Nanobody mutations against the flagellar secretion chaperone FliS

The target was FliS from Paenibacillaceae: MIYSPYQKYQQAQAQTASKSKLLIMLYDGAIRFVKAGIEGIEERNYEKANNNLCKAQAIIHELISSLNFDYPISKELLTMYEYMLHCLIESNIRKNKEKAEEALEYIVDLRETWMQVTKMPGAVGEA

The starting nanobody, numbered sequentially along its chain, was: QVQLVESGGGLVQPGRSLRLSCAASGYTGTLRPVAWYRQAPGKQRELVASISRFGLAVYADSVKGRFTISRDNGKNTVYLQMNSLKPEDTAVYYCNVPRYDYWGQGTQVTVSS

The predicted pose of the binder on its target:
């Protein structure tokens, strides 16, 4: 039985992606879904709002599940992620765009912070 | 219309501490992420620490464990506590709001015998 070199090459490429780059991609996805959810609320298209706000929540759950608590920053991130989930859930239940906008502010703030980390000498993504 | 004013720099001996402040004026609302940069003579400006609007702090490896960034939202002020200072920390320190590219004038920190 012959192991495929192509699969090994693809696995190596995936493993070389920086943690900060992967985090930024997740934050960008969450931002897009929260914005589309807000649009759904404004349009009174509650199927659009529900679908997109749930997708944003799913990304936040992935962020929580990937936390490494060997790093002190992860406890602060968990607290922030849990609050963002609270905001997204409340927004979807009550169709209250202000709560979704509050969550969006947190996601944008975190994305901007991780962008700064990529500029630091010797810095690597954590959490 | 927004002005950033750094203060707290000076000449200190190795192993001592300084606390830098970055006060914002002309600004309403909560400060965006604020960063501290430094530029040593003949070197490129480098990012030292950043603090998010909601208090998440990140640090360059060269200062981790020695420097602490913090903020006081009531005063629109960001601080950099610099402990265990080394000669290689000698630089002009600038505060910056990356979102809007606002910069202060800088404050000199010199660590020398």
């Amino acid at each position: 039985m012959i192991y495929s070199p192509y699969q090994k090459y693809q696995q190596a490429q995936a493993q070389t992606a920086s943690k900060s780059k992967l985090l930024i991609m997740l934050y960008d996805g969450a931002i897009r879904f929260v914005k589309a959810g807000i649009e759904g609320i404004e349009e009174r298209n509650y199927e659009k709002a529900n679908n997109n706000l749930c997708k944003a929540q799913a990304i936040i759950h992935e962020l929580i599940s990937s936390l490494n608590f060997d790093y002190p920053i992860s406890k602060e991130l968990l607290t922030m992620y849990e609050y963002m989930l609270h905001c997204l859930i409340e927004s979807n239940i009550r169709k209250n765009k202000e709560k979704a906008e509050e969550a969006l502010e947190y996601i944008v703030d975190l994305r901007e912070t991780w962008m700064q980390v990529t500029k630091m000498p010797g810095a690597v993504g954590e959490a | 219309q927004v002005q950033l004013v750094e203060s707290g720099g000076g000449l200190v001996q190795p192993g001592r501490s300084l606390r830098l402040s970055c006060a914002a004026s002309g600004y309403t609302g909560t400060l965006r992420p604020v960063a501290w940069y430094r530029q040593a003579p003949g070197k490129q400006r480098e990012l030292v620490a950043s603090i998010s609007r909601f208090g998440l702090a990140v640090y360059a490896d060269s200062v981790k464990g020695r420097f602490t960034i913090s903020r006081d939202n009531g005063k629109n002020t960001v601080y950099l506590q610099m402990n265990s200072l080394k000669p290689e920390d000698t630089a002009v320190y600038y505060c910056n709001v990356p979102r809007y590219d606002y910069w202060g004038q800088g404050t000199q920190v010199t660590v020398s015998s």

All structures and binding changes described here came from computer predictions, and none was measured.

The first mutant had leucine in place of Arg53, in the nanobody's CDR2. The starting design had no reliable placement on FliS, so the arginine's contacts were unknown. The mutant underperformed it in silico. It could not be placed reliably either, which left no structural explanation, and the starting design remained the parent sequence.

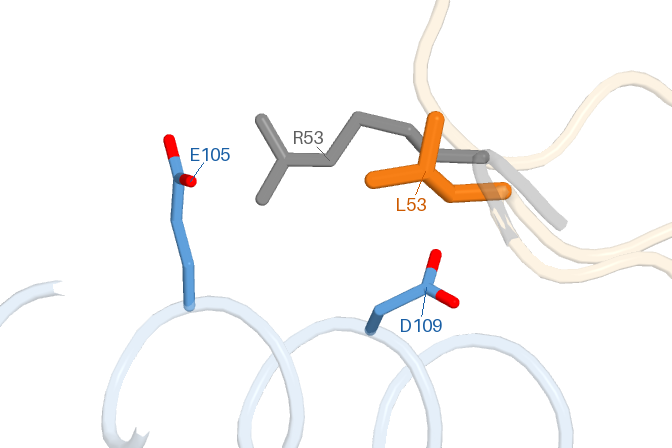
Leucine (orange) in place of Arg53 (gray), with FliS Glu105 and Asp109 (blue). The close-ups each come from a single predicted structure, whose polar contacts are dashed; only those that persist from model to model count as bonds in the text.

Threonine was then tried in place of Ser50, another CDR2 residue with no assignable contacts. Predicted binding was improved, and this became the parent sequence. The nanobody now took up a defined position, with Thr50 against FliS Gln116 and Met120. Threonine adds a methyl group to serine, and that extra nonpolar surface probably helped seat it.

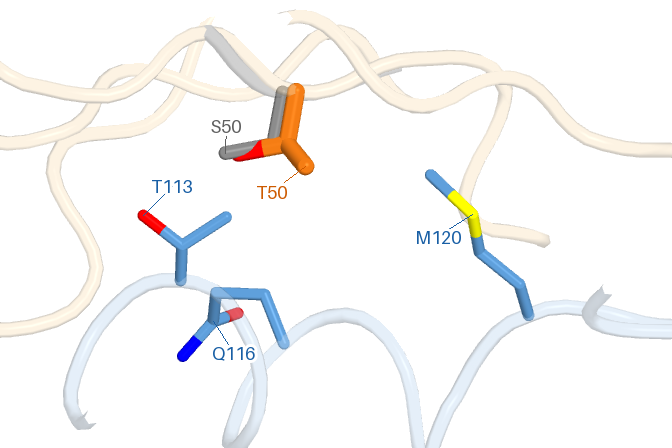
Threonine in place of Ser50, with FliS Thr113, Gln116 and Met120.

A double mutant put tyrosine in place of Arg53 and histidine in place of Phe54. Arg53 had formed a salt bridge with FliS Glu105, Phe54 had rested on Glu105, Tyr106 and Asp109, and both had hydrogen-bonded to Asp109 through their backbones. The pair scored far above the parent sequence, and both mutations were carried forward. The salt bridge was gone, but the backbone bonds survived, and His54 kept the ring packing while adding its own hydrogen bond to Asp109. The nanobody's Pro33 also gained contact with FliS Thr113, while its Asp61 left Gly122. A polar ring plausibly suited this acidic patch, although the gain could not be assigned to either mutation alone.

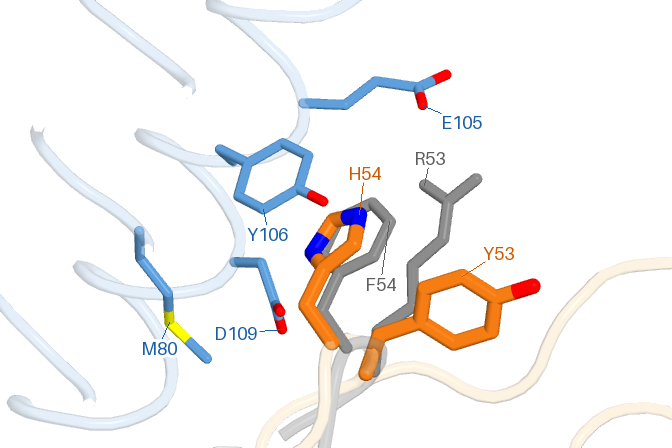
Tyrosine in place of Arg53 and histidine in place of Phe54, with FliS Met80, Glu105, Tyr106 and Asp109.

Next came arginine in place of Thr50, which lay against FliS Gln116 and Met120. The predicted effect was strongly negative. No dependable binding arrangement emerged, probably because a long, charged side chain could not fit where the two proteins met so closely.

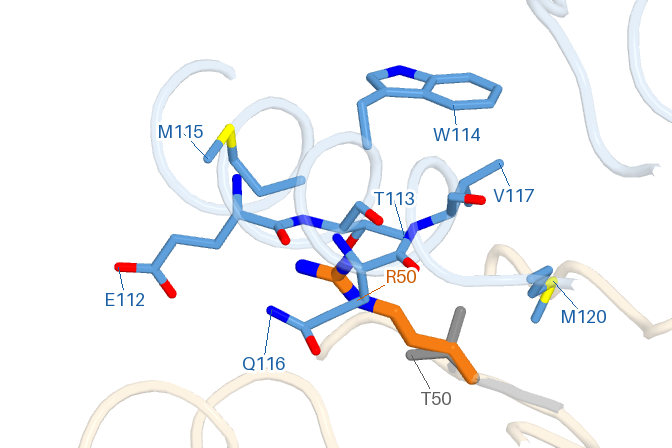
Arginine in place of Thr50, overlaid on the parent's pose, with FliS residues including Thr113, Gln116 and Met120.

Two reversions were combined: serine in place of Thr50 and phenylalanine in place of His54. The threonine had touched FliS Gln116 and Met120, and the histidine had bonded to Asp109 beside Glu105 and Tyr106. Predicted affinity was much lower, and the nanobody's position became uncertain again. This mutant differed from the start only by Tyr53, so that tyrosine alone was evidently not enough to establish the modelled interface.

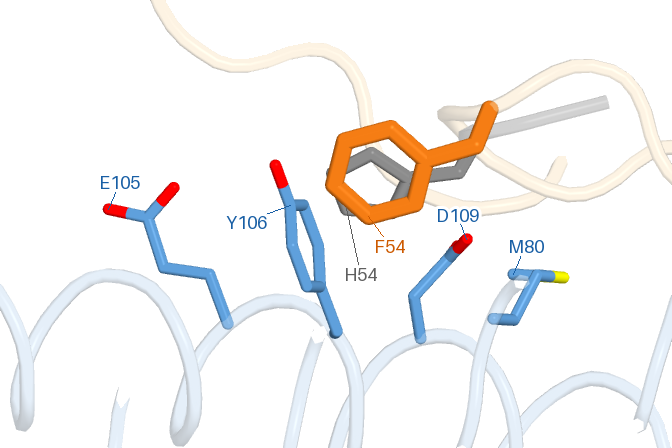
Phenylalanine in place of His54, with FliS Met80, Glu105, Tyr106 and Asp109.

Further along CDR2, tryptophan went in place of Tyr59, which only grazed FliS Met120. This mutant scored below the parent sequence. The larger ring made the same marginal contact, so the contacts did not explain the loss.

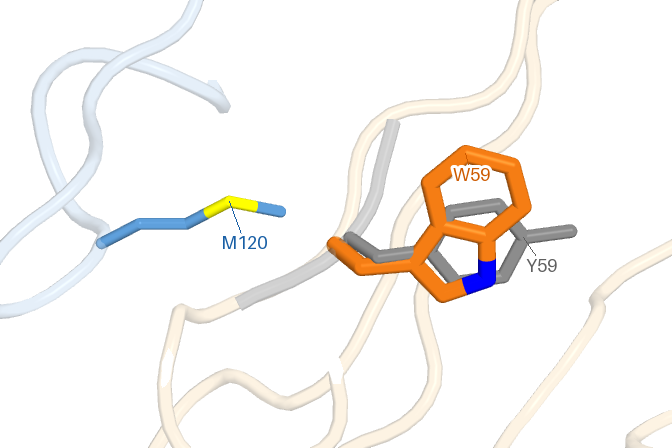
Tryptophan in place of Tyr59, with FliS Met120.

Another mutant carried lysine in place of Pro33, in CDR1, and alanine in place of His54. The proline had sat against FliS Glu112 and Thr113, and the histidine against Glu105, Tyr106 and Asp109. Predicted binding was sharply reduced, with no trustworthy model of the complex. Alanine lacks both the ring and the side-chain hydrogen bond, and lysine may have been too long for the proline's site despite the nearby acids. Either mutation could have been responsible.

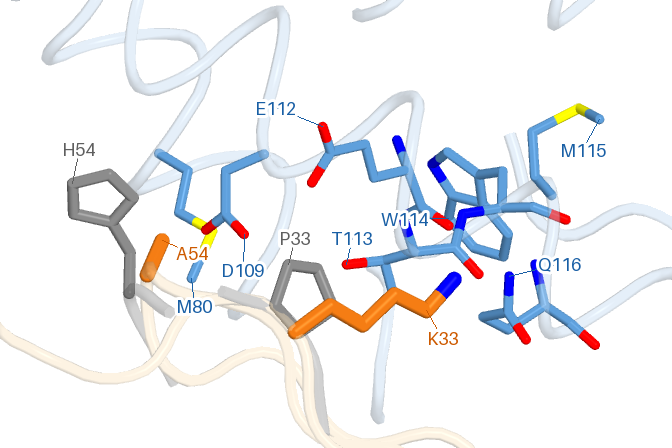
Lysine in place of Pro33 and alanine in place of His54, overlaid on the parent's pose, with FliS residues including Asp109, Glu112 and Thr113.

Leucine was tested in place of Tyr59, at the fringe of the interface near FliS Met120. Predicted binding was essentially unchanged, and tyrosine was retained. Leucine also barely reached Met120, suggesting that the aromatic ring contributed little there.

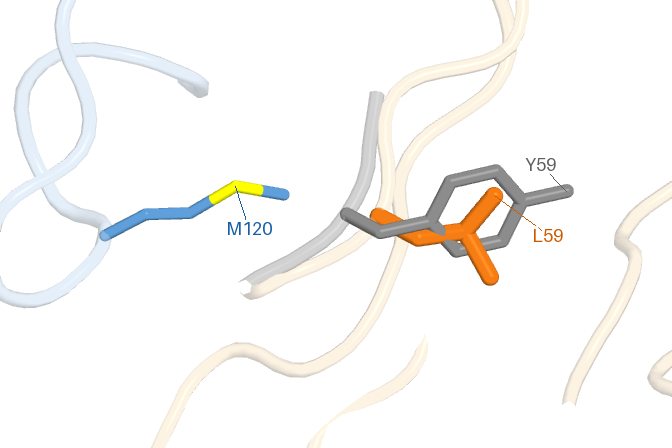
Leucine in place of Tyr59, with FliS Met120.

Aspartate in place of Thr50 again altered the residue facing FliS Gln116 and Met120. The mutant underperformed by a wide margin in silico and had no settled position on the target. Since aspartate is close to threonine in size, the likely cost was burying a charge while giving up the methyl group.

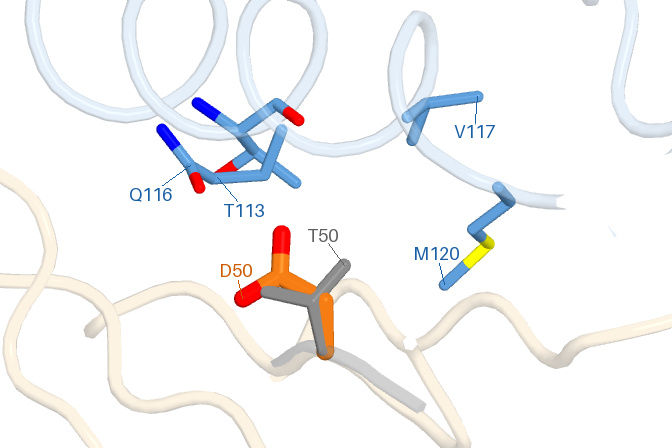
Aspartate in place of Thr50, overlaid on the parent's pose, with FliS Thr113, Gln116, Val117 and Met120.

Histidine was put in place of Tyr59, whose only contact was the light one with FliS Met120. It scored about level with the parent sequence and was not adopted. The histidine likewise just brushed Met120, consistent with a peripheral position that offered little to gain.

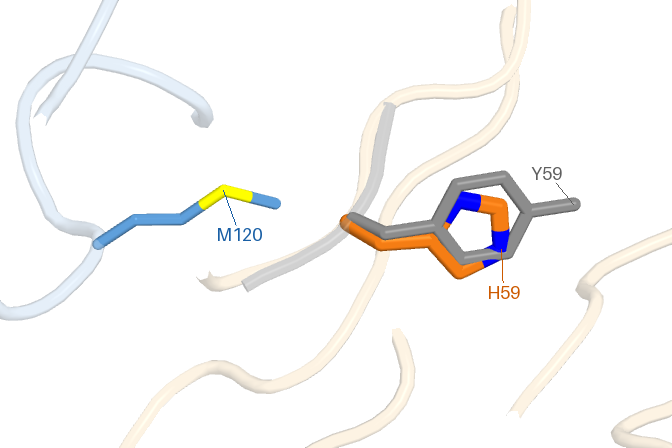
Histidine in place of Tyr59, with FliS Met120.

The next mutant had serine in place of both Thr50 and Ala57. Thr50 had packed against FliS Gln116 and Met120, whereas Ala57 had only skimmed Ile73. The predicted effect was large and negative. Ser57 still skimmed Ile73, but Ser50 kept just a faint contact with Gln116, and the nanobody's Leu47 and Ser52 lost their packing against FliS Lys119 and Thr113, respectively. Position 50 was the likelier cause, given the earlier gain from threonine, though a cost at 57 could not be excluded.

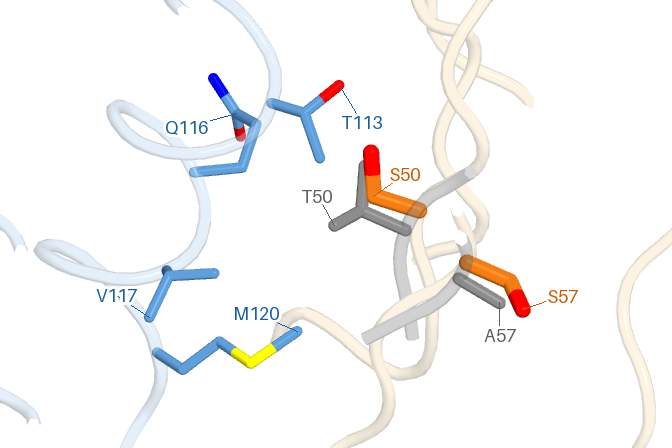
Serine in place of both Thr50 and Ala57, with FliS Thr113, Gln116, Val117 and Met120.

Isoleucine was introduced in place of Val58, a CDR2 residue lying on FliS Val117 and Met120. Predicted affinity was lower. The isoleucine reached Ile73, Trp114 and Val117, and the nanobody's Tyr37 gained a hydrogen bond to FliS Gln116. However, FliS Met120 lost its packing with positions 50 and 58, as did Lys119 with the nanobody's Leu47. The extra carbon may have shifted the nanobody enough to cost more than the new contacts returned.

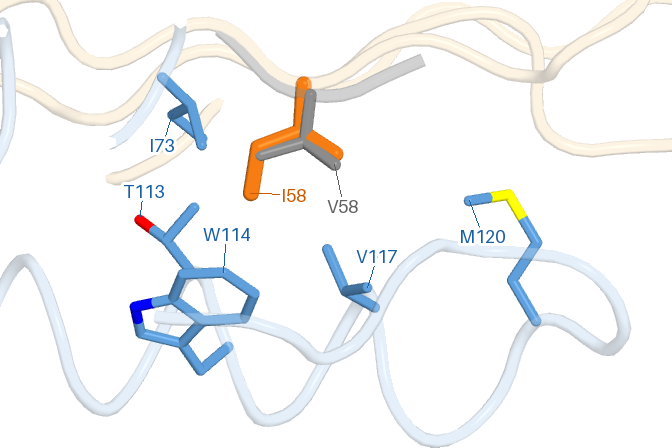
Isoleucine in place of Val58, with FliS Ile73, Thr113, Trp114, Val117 and Met120.

Arginine in place of Pro33 was paired with histidine in place of Arg99, in CDR3. Pro33 had touched FliS Glu112 and Thr113, and Arg99 had made a salt bridge with Glu112. The mutant scored far below the parent sequence. Arg33 formed a salt bridge with FliS Asp109 and hydrogen bonds to its backbone and to Thr113, but His99 found no lasting partner. The nanobody's Leu56 gained packing against Thr113 while its Ser52 lost it, and its Pro98 came away from FliS Gln116. The new polar contacts apparently did not make up for a disengaged CDR3, although the two mutations were not tested separately.

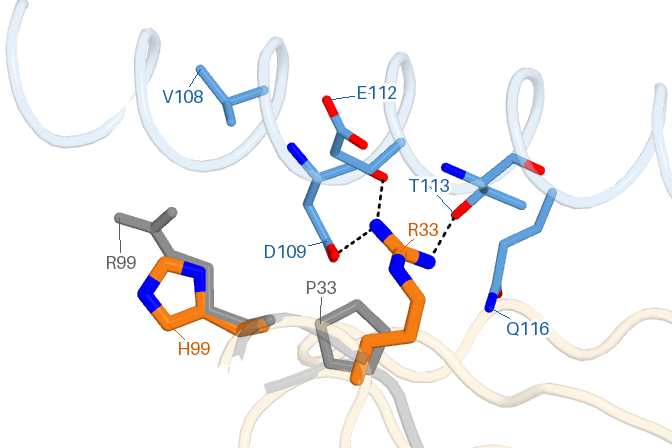
Arginine in place of Pro33 and histidine in place of Arg99, with the parent overlaid on the new pose beside FliS Val108, Asp109, Glu112, Thr113 and Gln116.

Lysine was tried in place of Ser52, a CDR2 residue that hydrogen-bonded to FliS Asp109 and nestled against Thr113. Predicted binding was greatly reduced, and the complex could no longer be modelled with confidence. Although lysine complements aspartate in charge, there was probably room here only for a short side chain.

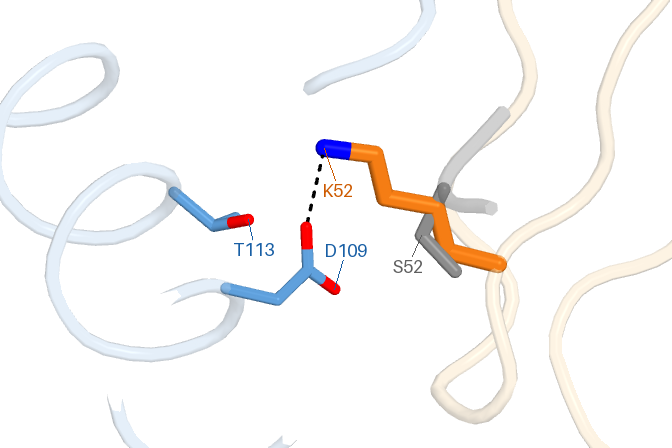
Lysine in place of Ser52, with FliS Asp109 and Thr113.

Histidine then went in place of both Leu56 and Arg99. Leu56, in CDR2, had occupied a largely hydrophobic patch formed by FliS Ile73, Glu76, Leu77, Met80, Leu110 and Trp114, and Arg99 had paired with Glu112. This mutant heavily underperformed in silico and yielded no credible placement. A polar ring would be expected to fit that patch poorly, but removing the salt bridge may also have mattered.

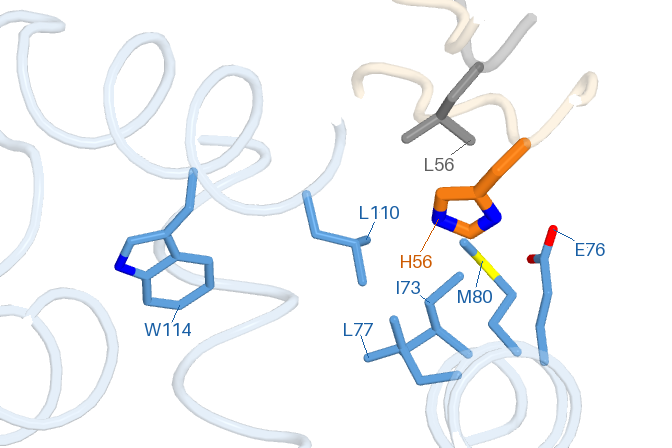
Histidine in place of Leu56, with FliS Ile73, Glu76, Leu77, Met80, Leu110 and Trp114.

Isoleucine was tested in place of Thr50, the neighbour of FliS Gln116 and Met120. It outperformed threonine in silico and entered the parent sequence. Ile50 packed against FliS Thr113 and Gln116, while the nanobody's Leu47 lost contact with Lys119. Isoleucine keeps threonine's branched shape but replaces the hydroxyl with more hydrocarbon. A preference for uncharged, nonpolar bulk would explain the whole series at this position, including serine, aspartate and arginine.

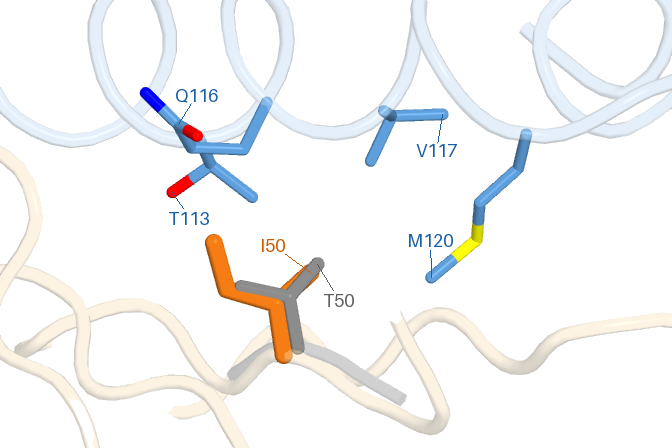
Isoleucine in place of Thr50, with FliS Thr113, Gln116, Val117 and Met120.

On that background, glutamine was put in place of Ser52, which still bonded to FliS Asp109 and touched Thr113. Predicted affinity was far lower. Gln52 hydrogen-bonded to the Asp109 backbone and to Thr113 and reached Leu110, and the nanobody's Arg32 gained salt bridges with FliS Glu105 and Asp109. In exchange, Tyr53 lost its backbone bond to Asp109, and His54 and Pro33 lost their packing against FliS Glu105 and Thr113, respectively. The longer side chain probably displaced the loop from its close fit, in keeping with the result for lysine.

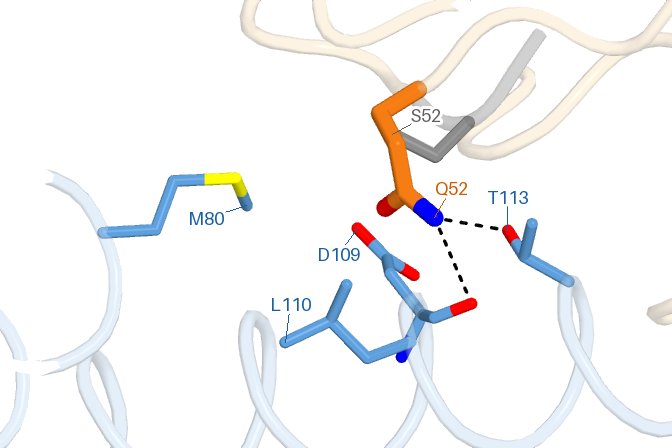
Glutamine in place of Ser52, with FliS Met80, Asp109, Leu110 and Thr113.

The best design overall had isoleucine in place of Ser50, tyrosine in place of Arg53 and histidine in place of Phe54. Its predicted binding was greatly improved over the start, and its interface was modelled with confidence. Its sequence was: QVQLVESGGGLVQPGRSLRLSCAASGYTGTLRPVAWYRQAPGKQRELVAIISYHGLAVYADSVKGRFTISRDNGKNTVYLQMNSLKPEDTAVYYCNVPRYDYWGQGTQVTVSS

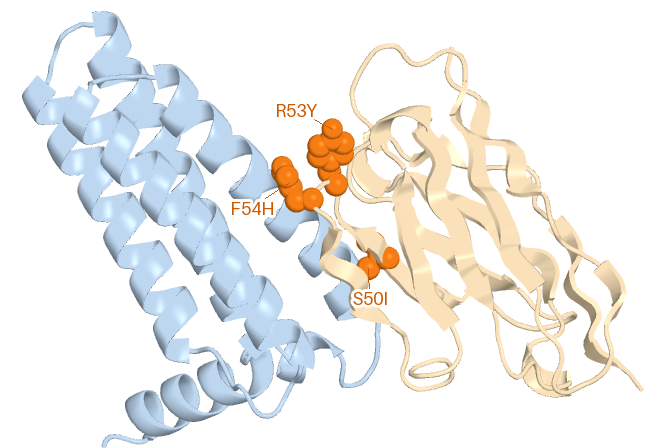
The final complex, with FliS in pale blue, the nanobody in pale orange and the side chains of Ile50, Tyr53 and His54 as orange spheres.

Taken together, the predictions favored a binder whose CDR2 fitted closely against the FliS helix running from Glu105 to Val117. Position 50 did best with a branched, nonpolar side chain. Around FliS Asp109, the preferred arrangement was a small hydrogen-bonding residue at 52, backbone bonds from 53 and 54, and a polar ring at 54, whose benefit was seen only alongside Tyr53. Leucine at 56 and valine at 58 covered the hydrophobic surface around FliS Trp114. Outside CDR2, the nanobody's Pro33, Leu47 and Pro98 added packing, and its Arg99 and Lys64 formed salt bridges with FliS Glu112 and Glu126, though none of these was tested alone.

The predictions disfavored charge or serine at 50, long side chains at 52, and extra bulk at 58 or 59. They also went against the double mutants that placed a long basic residue at 33 or removed Leu56 or Arg99. Additional hydrogen bonds and salt bridges did not improve predicted binding when they came at the expense of the existing fit.